# Swapping side chains on a minibinder for a VapC toxin

The target is a VapC family toxin of a type II toxin-antitoxin system, from the Bacteroidota/Chlorobiota group.

Target sequence: MVHVSFVTELELLGYPRITGQEDKLIRNFLNDCVVIDLNGQIKNKAVQFRRQYGLKLPDCIIAATACYLGIPIFSADTDFLPVKEIDLMAYKRS

Starting binder: MNYKKIIKLIEELIKKVMNDPKNKEKYVKEFFEKIGGYSKKEKEEIVLIATAMMIEEMVASGSIEVADNLIEVHMLMKKLLAQ

Here is the predicted structure of the unmutated complex.
Amino acid sequence: MVHVSFVTELELLGYPRITGQEDKLIRNFLNDCVVIDLNGQIKNKAVQFRRQYGLKLPDCIIAATACYLGIPIFSADTDFLPVKEIDLMAYKRS
Amino acid sequence: MNYKKIIKLIEELIKKVMNDPKNKEKYVKEFFEKIGGYSKKEKEEIVLIATAMMIEEMVASGSIEVADNLIEVHMLMKKLLAQ
Repeated sequence: MVHVSFVTELELLGYPRITGQEDKLIRNFLNDCVVIDLNGQIKNKAVQFRRQYGLKLPDCIIAATACYLGIPIFSADTDFLPVKEIDLMAYKRS
Repeated sequence: MNYKKIIKLIEELIKKVMNDPKNKEKYVKEFFEKIGGYSKKEKEEIVLIATAMMIEEMVASGSIEVADNLIEVHMLMKKLLAQ
């Protein structure tokens, strides 16, 4: 089961100049995922990650969500590399 | 499930499609052969991870052609998964 932070949902659906075909693919993908909203524990962890690692706020929330759930992050974003509390499954864009 | 291996297989698939889109169907079939030992539930998760990575590729490229090719790959994956 793939989990997605609500922040990722907003980033994908709000992508500038998104085409109709891209929108359909993204919505179908999100429908197959479990979208995780913000809660108090995720907020507290996001604040901790921002103070400790200096991540951008969206990345703090994404990392905090993964940490809260105890699941790995799949990301091409190298900003997550220093975050010791998460299990990063790093990949490279083509 | 070996996520590092799965990520590498997906990266290879995306690279092949990006470099040679006319053979995308061949590459998707080869990919499904490589993951043939996984259960249906595992294949569903693999396809979902691949879809996430392809969406990232589409967004990063900003190319309608890249998006069309990767959407076709996604549709082929869903078709093969349903079998």

Every structure and outcome here is a computed prediction, with no experiment behind it.

## Tyr3 to Phe, Glu11 to Phe, Glu45 to Val, Glu57 to Leu

Q: The binder's Tyr3 rests on target Phe74, Glu45 grazes Met1 and Val2, and Glu11 and Glu57 hydrogen bond to the target's tail, Tyr91 through Ser94. Would these swaps hurt how the binder sticks?

A: Yes, they are predicted to hurt badly. No reliable bound arrangement emerges. Losing the bonds to the tail may contribute, but no swap can be singled out.

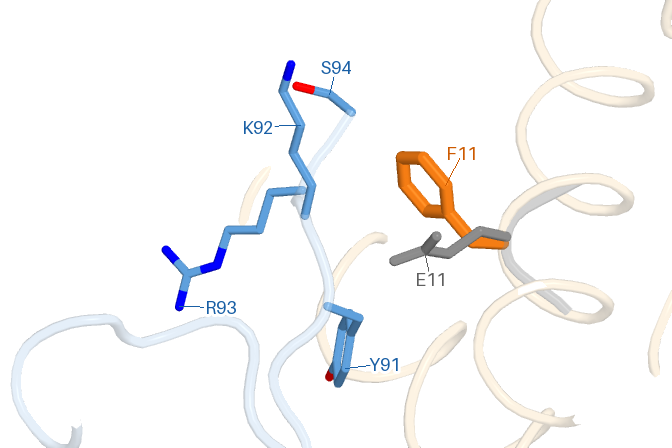
Glu11 to Phe near target Tyr91 and Lys92, with the old side chain gray, the new one orange and target residues blue. Each close-up shows one of several predicted models, with close polar atoms joined by dashes; the description keeps to bonds found in a majority of the models.

## Glu11 to Pro, Ile14 to Trp, Glu56 to Lys, Val59 to Leu

Q: Binder Glu11 bonds to target Lys92, Ile14 grazes Ser94, Glu56 forms a salt bridge with Arg93, and Val59 meets Tyr15. Do these swaps improve complementarity?

A: No, predicted binding worsens sharply. Leu59 keeps its partner, but Pro11 and Lys56 hardly reach the target. Proline may distort the first helix, and lysine probably repels target Arg93.

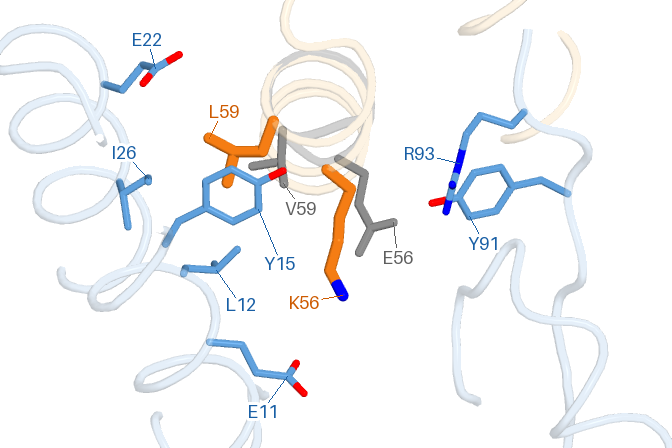
Val59 to Leu and Glu56 to Lys, with target Tyr15, Tyr91 and Arg93.

## Ile14 to Arg, Met53 to Lys

Q: Binder Ile14 brushes target Ser94, and Met53 lies against Tyr91. Tighter or looser after these swaps?

A: Much looser, the prediction says, with no convincing placement. Both swaps add positive charge near a tail that already carries Lys92 and Arg93, a plausible mismatch.

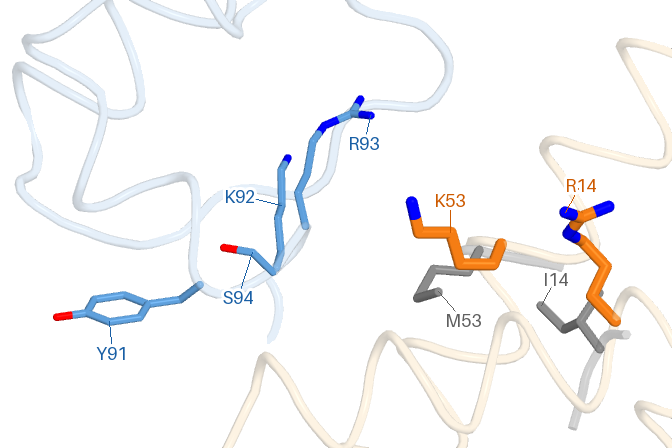
Met53 to Lys and Ile14 to Arg, with target Tyr91 through Ser94.

## Glu11 to Lys, Asn19 to Lys, Ala60 to Ser, His74 to Tyr

Q: Binder Glu11 holds target Tyr91 and Lys92, Ala60 grazes Arg93, His74 touches Leu25, and Asn19 has no regular partner. Would this variant outcompete the starting design?

A: No, it is expected to lose heavily. Ser60 gains contact with target Arg93, but the hydrogen bonds to the Lys92 and Ser94 backbone vanish, which probably outweighs that gain.

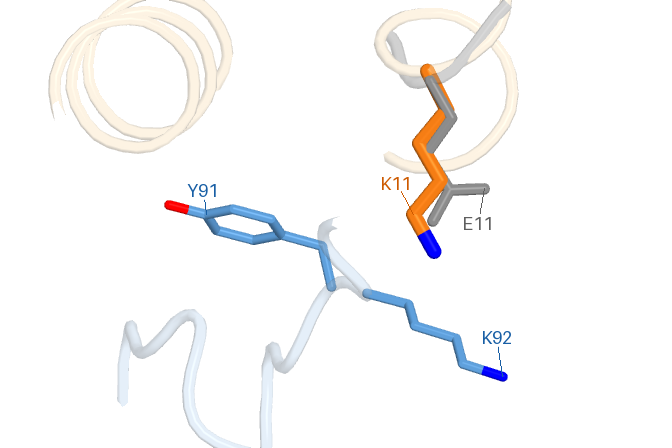
Glu11 to Lys beside target Tyr91 and Lys92.

## Leu48 to Lys

Q: Leu48, in the binder's third helix, touches target Val2, Phe29, Asp32 and Cys33. How does lysine alter recognition?

A: Predicted recognition improves, making this the best design so far. Lys48 lies against target Met1 and Val2, and the binder shifts: its Ala52 moves from target Phe29 to Phe74, and its Lys15 reaches Ser94. A polar residue here may favor this new seating.

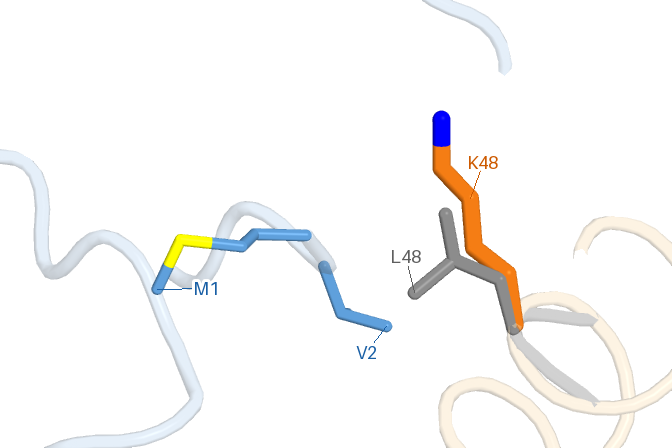
Leu48 to Lys near target Met1 and Val2, with the old binder laid onto the new pose.

## Tyr3 to Phe, Glu11 to Arg, Lys15 to Glu, Met53 to Lys

Q: Binder Tyr3 now meets target Met89, Glu11 and Met53 share Tyr91, and Lys15 touches Ser94. Would these swaps disrupt binding?

A: Yes, modelled binding is severely disrupted. Arg11 and Glu15 find no stable partners, Lys53 sits against target Phe74, and binder Glu57 loses its salt bridge to Arg93. Burying a charge against that ring could be part of the cost.

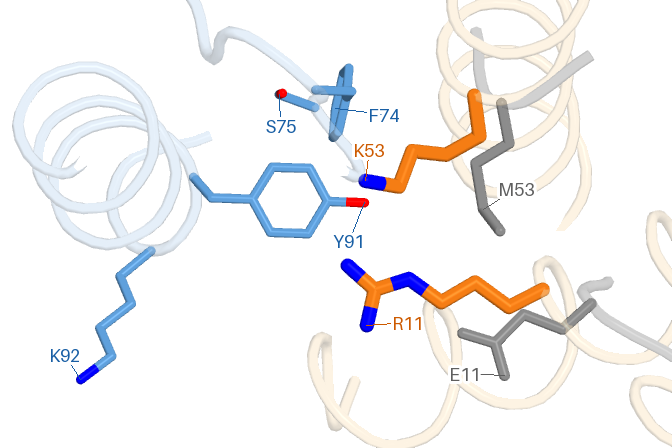
Glu11 to Arg and Met53 to Lys, with target Phe74, Tyr91 and Lys92.

## Glu56 to Tyr, Val59 to His

Q: Binder Glu56 hydrogen bonds to target Ser75, while Val59 rests on the target's Glu11 and Leu12. Would these swaps hurt the binder's hold?

A: Yes, they are predicted to hurt. Tyr56 bonds to the target's Asp77 backbone and His59 to its Glu11, so the new contacts don't explain the decline. The lost negative charge or Leu12 contact may matter more.

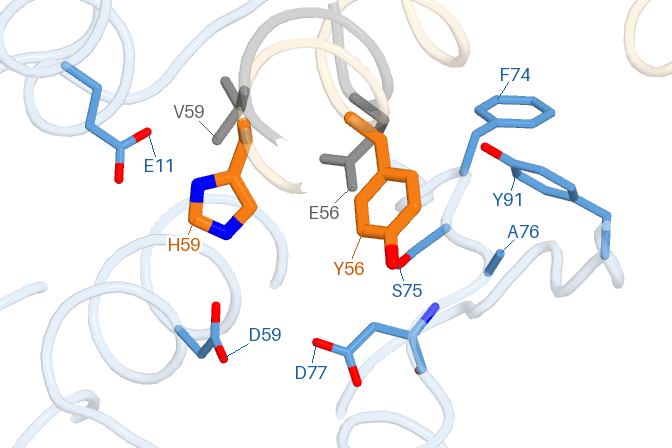
Glu56 to Tyr and Val59 to His, with target Glu11, Ser75 and Asp77.

## Ile55 to Ala, Ile64 to Pro

Q: Binder Ile55 touches target Phe29, and Ile64 meets Tyr15, Ile18 and Glu22. Tighter or looser after these swaps?

A: Tighter, by prediction, and both carry forward. Ala55 keeps target Phe29, Pro64 keeps Tyr15 and Glu22, and binder Glu57 gains a hydrogen bond to Tyr91. Alanine may let the third helix settle closer, while proline may suit the start of the fourth.

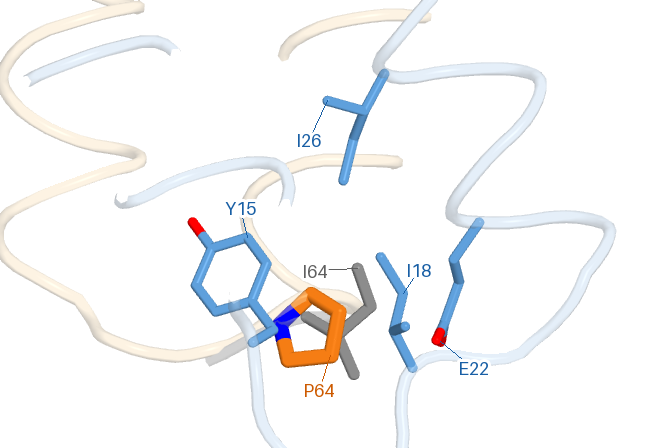
Ile64 to Pro beside target Tyr15, Ile18 and Glu22.

## Ile49 to Leu, Asp68 to Ser

Q: Binder Ile49 contacts target Phe74, while Asp68 sits against Leu25 and the similarly charged Glu22. Would this variant outcompete the best design so far?

A: No, it is expected to lose. Leu49 keeps its partner and Ser68 barely reaches the target, while binder Ile7 loses Phe74 and Tyr91. Leucine's different branching might unsettle the first helix, though neither swap is isolated here.

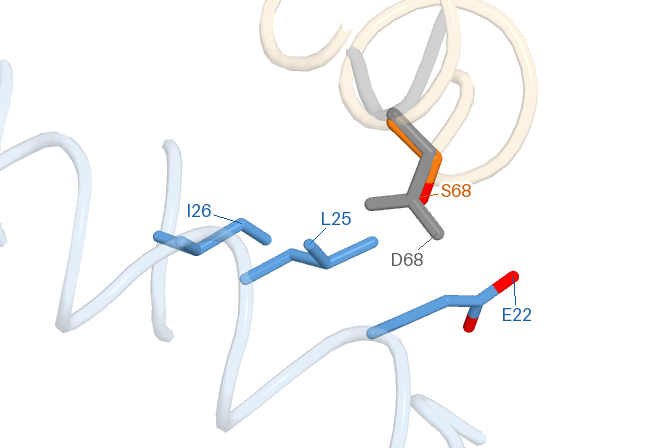
Asp68 to Ser near target Glu22 and Leu25.

## Ala67 to Met

Q: Ala67, in the binder's fourth helix, sits against target Tyr15. How does methionine alter recognition?

A: Computed recognition worsens greatly, leaving no trustworthy bound structure. The likely reason is space: a gap that fits alanine's methyl group may not accept a long side chain.

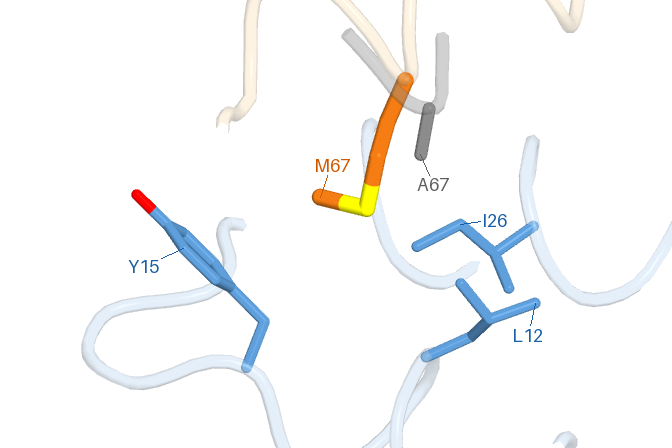
Ala67 to Met among target Leu12, Tyr15 and Ile26.

## Glu11 to Asp, Met53 to Lys, Val59 to Asp, Pro64 to Glu

Q: Binder Glu11 and Met53 touch target Tyr91, Val59 meets the target's Glu11 and Leu12, and Pro64 meets Tyr15 and Glu22. Would these swaps disrupt binding?

A: Yes, predicted binding suffers greatly, and no dependable complex forms. One possible cause is that Asp59 and Glu64 would each face a target glutamate.

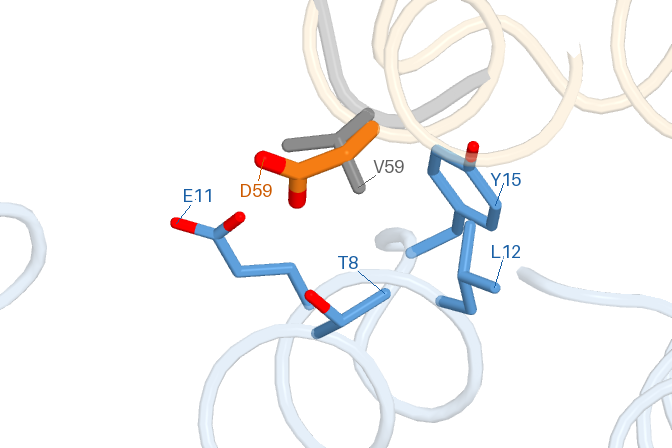
Val59 to Asp near target Glu11 and Leu12, with the variant laid onto the earlier design's pose.

## Lys15 to Glu, Lys48 to Asp, Glu57 to Phe, Asp68 to Ser

Q: Binder Lys15 touches target Ser94, Lys48 meets Val2, Glu57 bonds to Tyr91 and Arg93, and Asp68 faces Glu22. Would these swaps hurt how the binder sticks?

A: No, they are actually predicted to help, and all carry forward. Glu15 hydrogen bonds to target Ser94, Asp48 bonds to the Met1 backbone, and Phe57 lies against Tyr91 and Arg93. Ser68 presumably eases repulsion from Glu22. Together these seem to outweigh losses such as binder Lys78's salt bridge to Asp32.

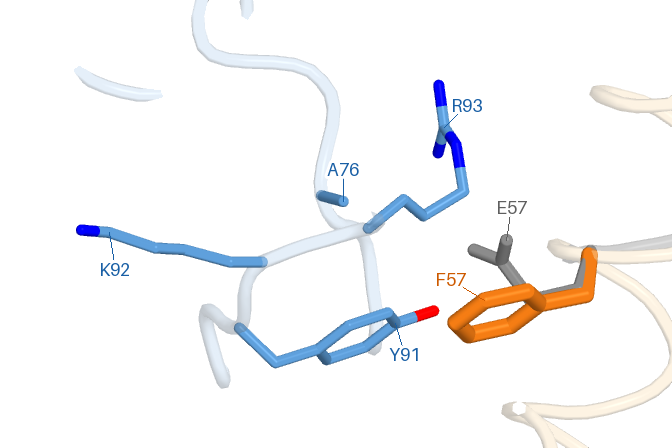
Glu57 to Phe beside target Tyr91 and Arg93.

## His74 to Tyr

Q: Binder His74 rests on target Phe29 and hydrogen bonds to Asp32. Does tyrosine improve complementarity?

A: No, modelled binding is essentially unchanged, so histidine stays. Tyr74 keeps both interactions, suggesting that either polar ring can do this job.

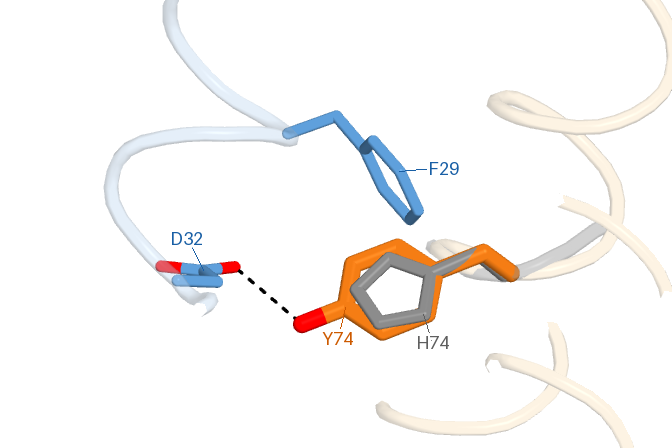
His74 to Tyr beside target Phe29 and Asp32.

## Tyr3 to Trp, Ser63 to Trp, Ser68 to Arg, His74 to Arg

Q: Binder Tyr3 touches target Met89, Ser63 grazes Tyr15, Ser68 brushes Glu22 and Leu25, and His74 holds Phe29 and Asp32. Tighter or looser after these swaps?

A: Looser, according to the prediction. Arg68 and Arg74 form salt bridges with target Glu22 and Asp32, but Trp3 loses Met89 and Trp63 makes little contact. The bridges may not repay the lost packing and added bulk.

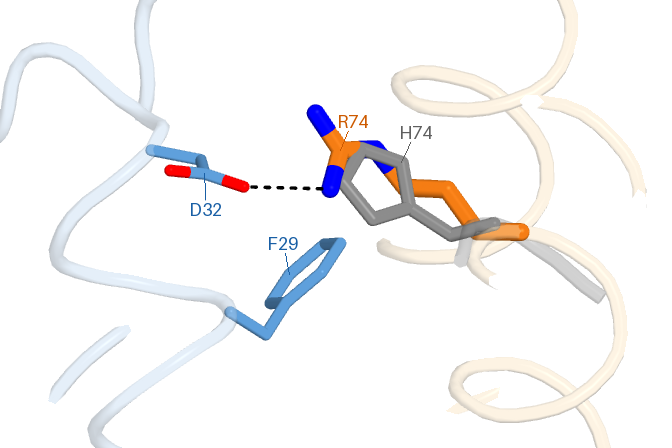
His74 to Arg beside target Phe29 and Asp32.

## Met18 to Lys, Thr51 to Ser

Q: Binder Met18 has no consistent partner, while Thr51 contacts target Val2 and Phe29. Would this variant outcompete the best design so far?

A: Plausibly not; they are predicted to be evenly matched, and neither swap is kept. Lys18 skims target Ser94, and Ser51 only brushes Val2 and Phe29, so threonine's methyl group seems to add little.

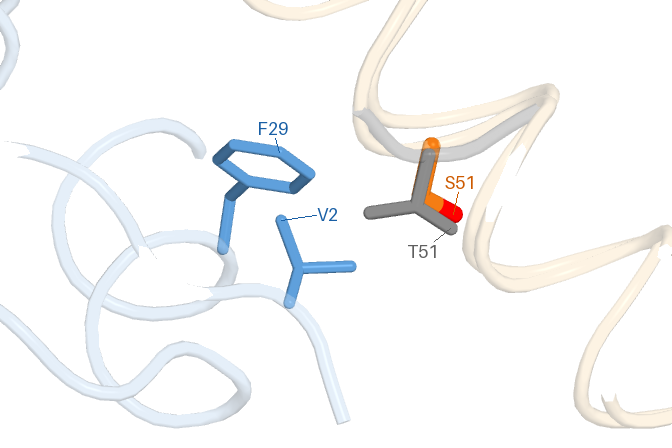
Thr51 to Ser near target Val2 and Phe29.

## Glu15 to Asn, Met58 to Trp

Q: Binder Glu15 bonds to target Ser94, and Met58 nestles against Leu12 and Phe29 while its backbone bonds to Tyr15. How do these swaps alter recognition?

A: Predicted recognition becomes far worse. Those hydrogen bonds disappear. Trp58 adds contact with target Ile26, but binder Pro64, Ala67 and Ile71 each lose a partner, suggesting that the large ring pushes the fourth helix away.

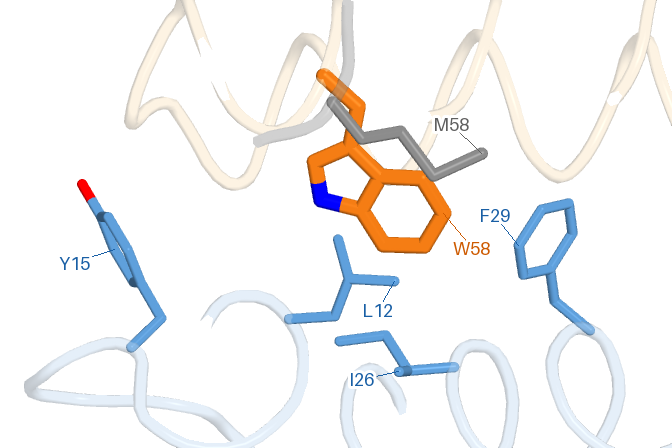
Met58 to Trp among target Leu12, Tyr15, Ile26 and Phe29.

## Glu56 to Gln

Q: Binder Glu56 touches target Ser75, hydrogen bonds to Tyr91 and forms a salt bridge with Arg93. Would glutamine disrupt binding?

A: Yes, computed binding is badly disrupted. Gln56 keeps the hydrogen bond but loses the salt bridge, and binder Ala60 also leaves Arg93. Because the shape hardly changes, the negative charge is probably what counts.

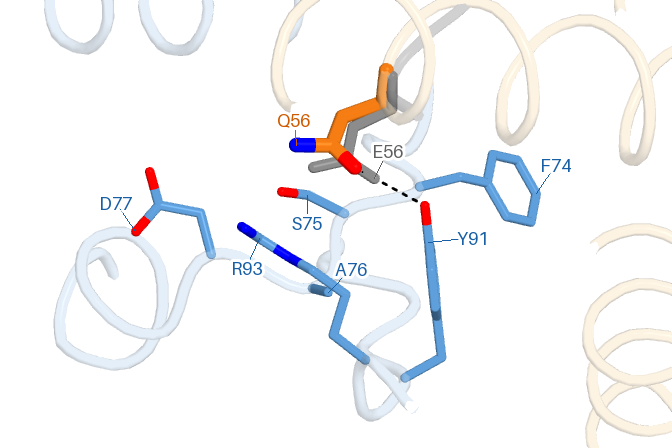
Glu56 to Gln, with target Ser75, Tyr91 and Arg93.

## Phe57 to Ile

Q: Binder Phe57 lies against target Tyr91 and Arg93. Would isoleucine hurt the binder's hold?

A: No, no real effect is predicted, and phenylalanine stays. Ile57 touches the same pair, so an aromatic ring appears unnecessary.

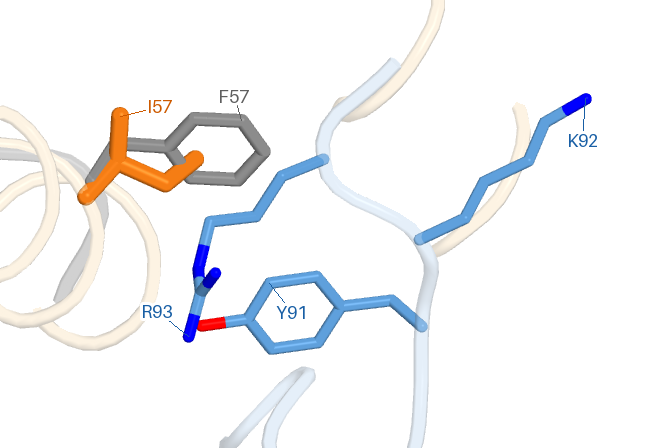
Phe57 to Ile beside target Tyr91 and Arg93.

## The final design and what this target wants

The best design overall is: MNYKKIIKLIEELIEKVMNDPKNKEKYVKEFFEKIGGYSKKEKEEIVDIATAMMAEFMVASGSPEVASNLIEVHMLMKKLLAQ

It carries Lys15 to Glu, Leu48 to Asp (by way of Lys), Ile55 to Ala, Glu57 to Phe, Ile64 to Pro and Asp68 to Ser. Its interface is confidently modelled, and its predicted binding is far better than the starting design's.

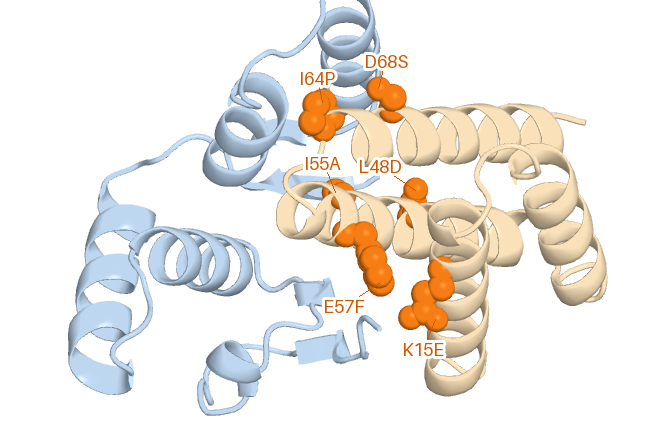
The final complex, with the target pale blue, the binder pale orange and side chains that differ from the start as orange spheres.

The predictions favor a binder that covers two largely hydrophobic patches. Binder Ile7, Ile49, Ala52 and Met53 gather around target Phe74, with Phe or Ile at binder position 57 against Tyr91. Binder Ala55, Met58, Val59, Pro64, Ala67 and Ile71 cover the helical face bearing target Leu12, Tyr15 and Phe29, where modest side chains seem to fit best.

They also favor well-placed polar groups, most clearly Glu56 opposite target Arg93. Binder position 48 does better with a polar residue than with leucine, and position 74 accepts His or Tyr. Binder Glu15 and Asp48 bond to the two ends of the target chain, though their benefit appears only within a group of swaps.

The predictions argue against removing the charge at binder position 56 or putting a long side chain at 67. Lys53, Trp58 and replacements for binder Glu11 or Val59 also look risky, although each appears only alongside other swaps. New hydrogen bonds and salt bridges do not guarantee a better predicted interface, especially when existing packing is lost.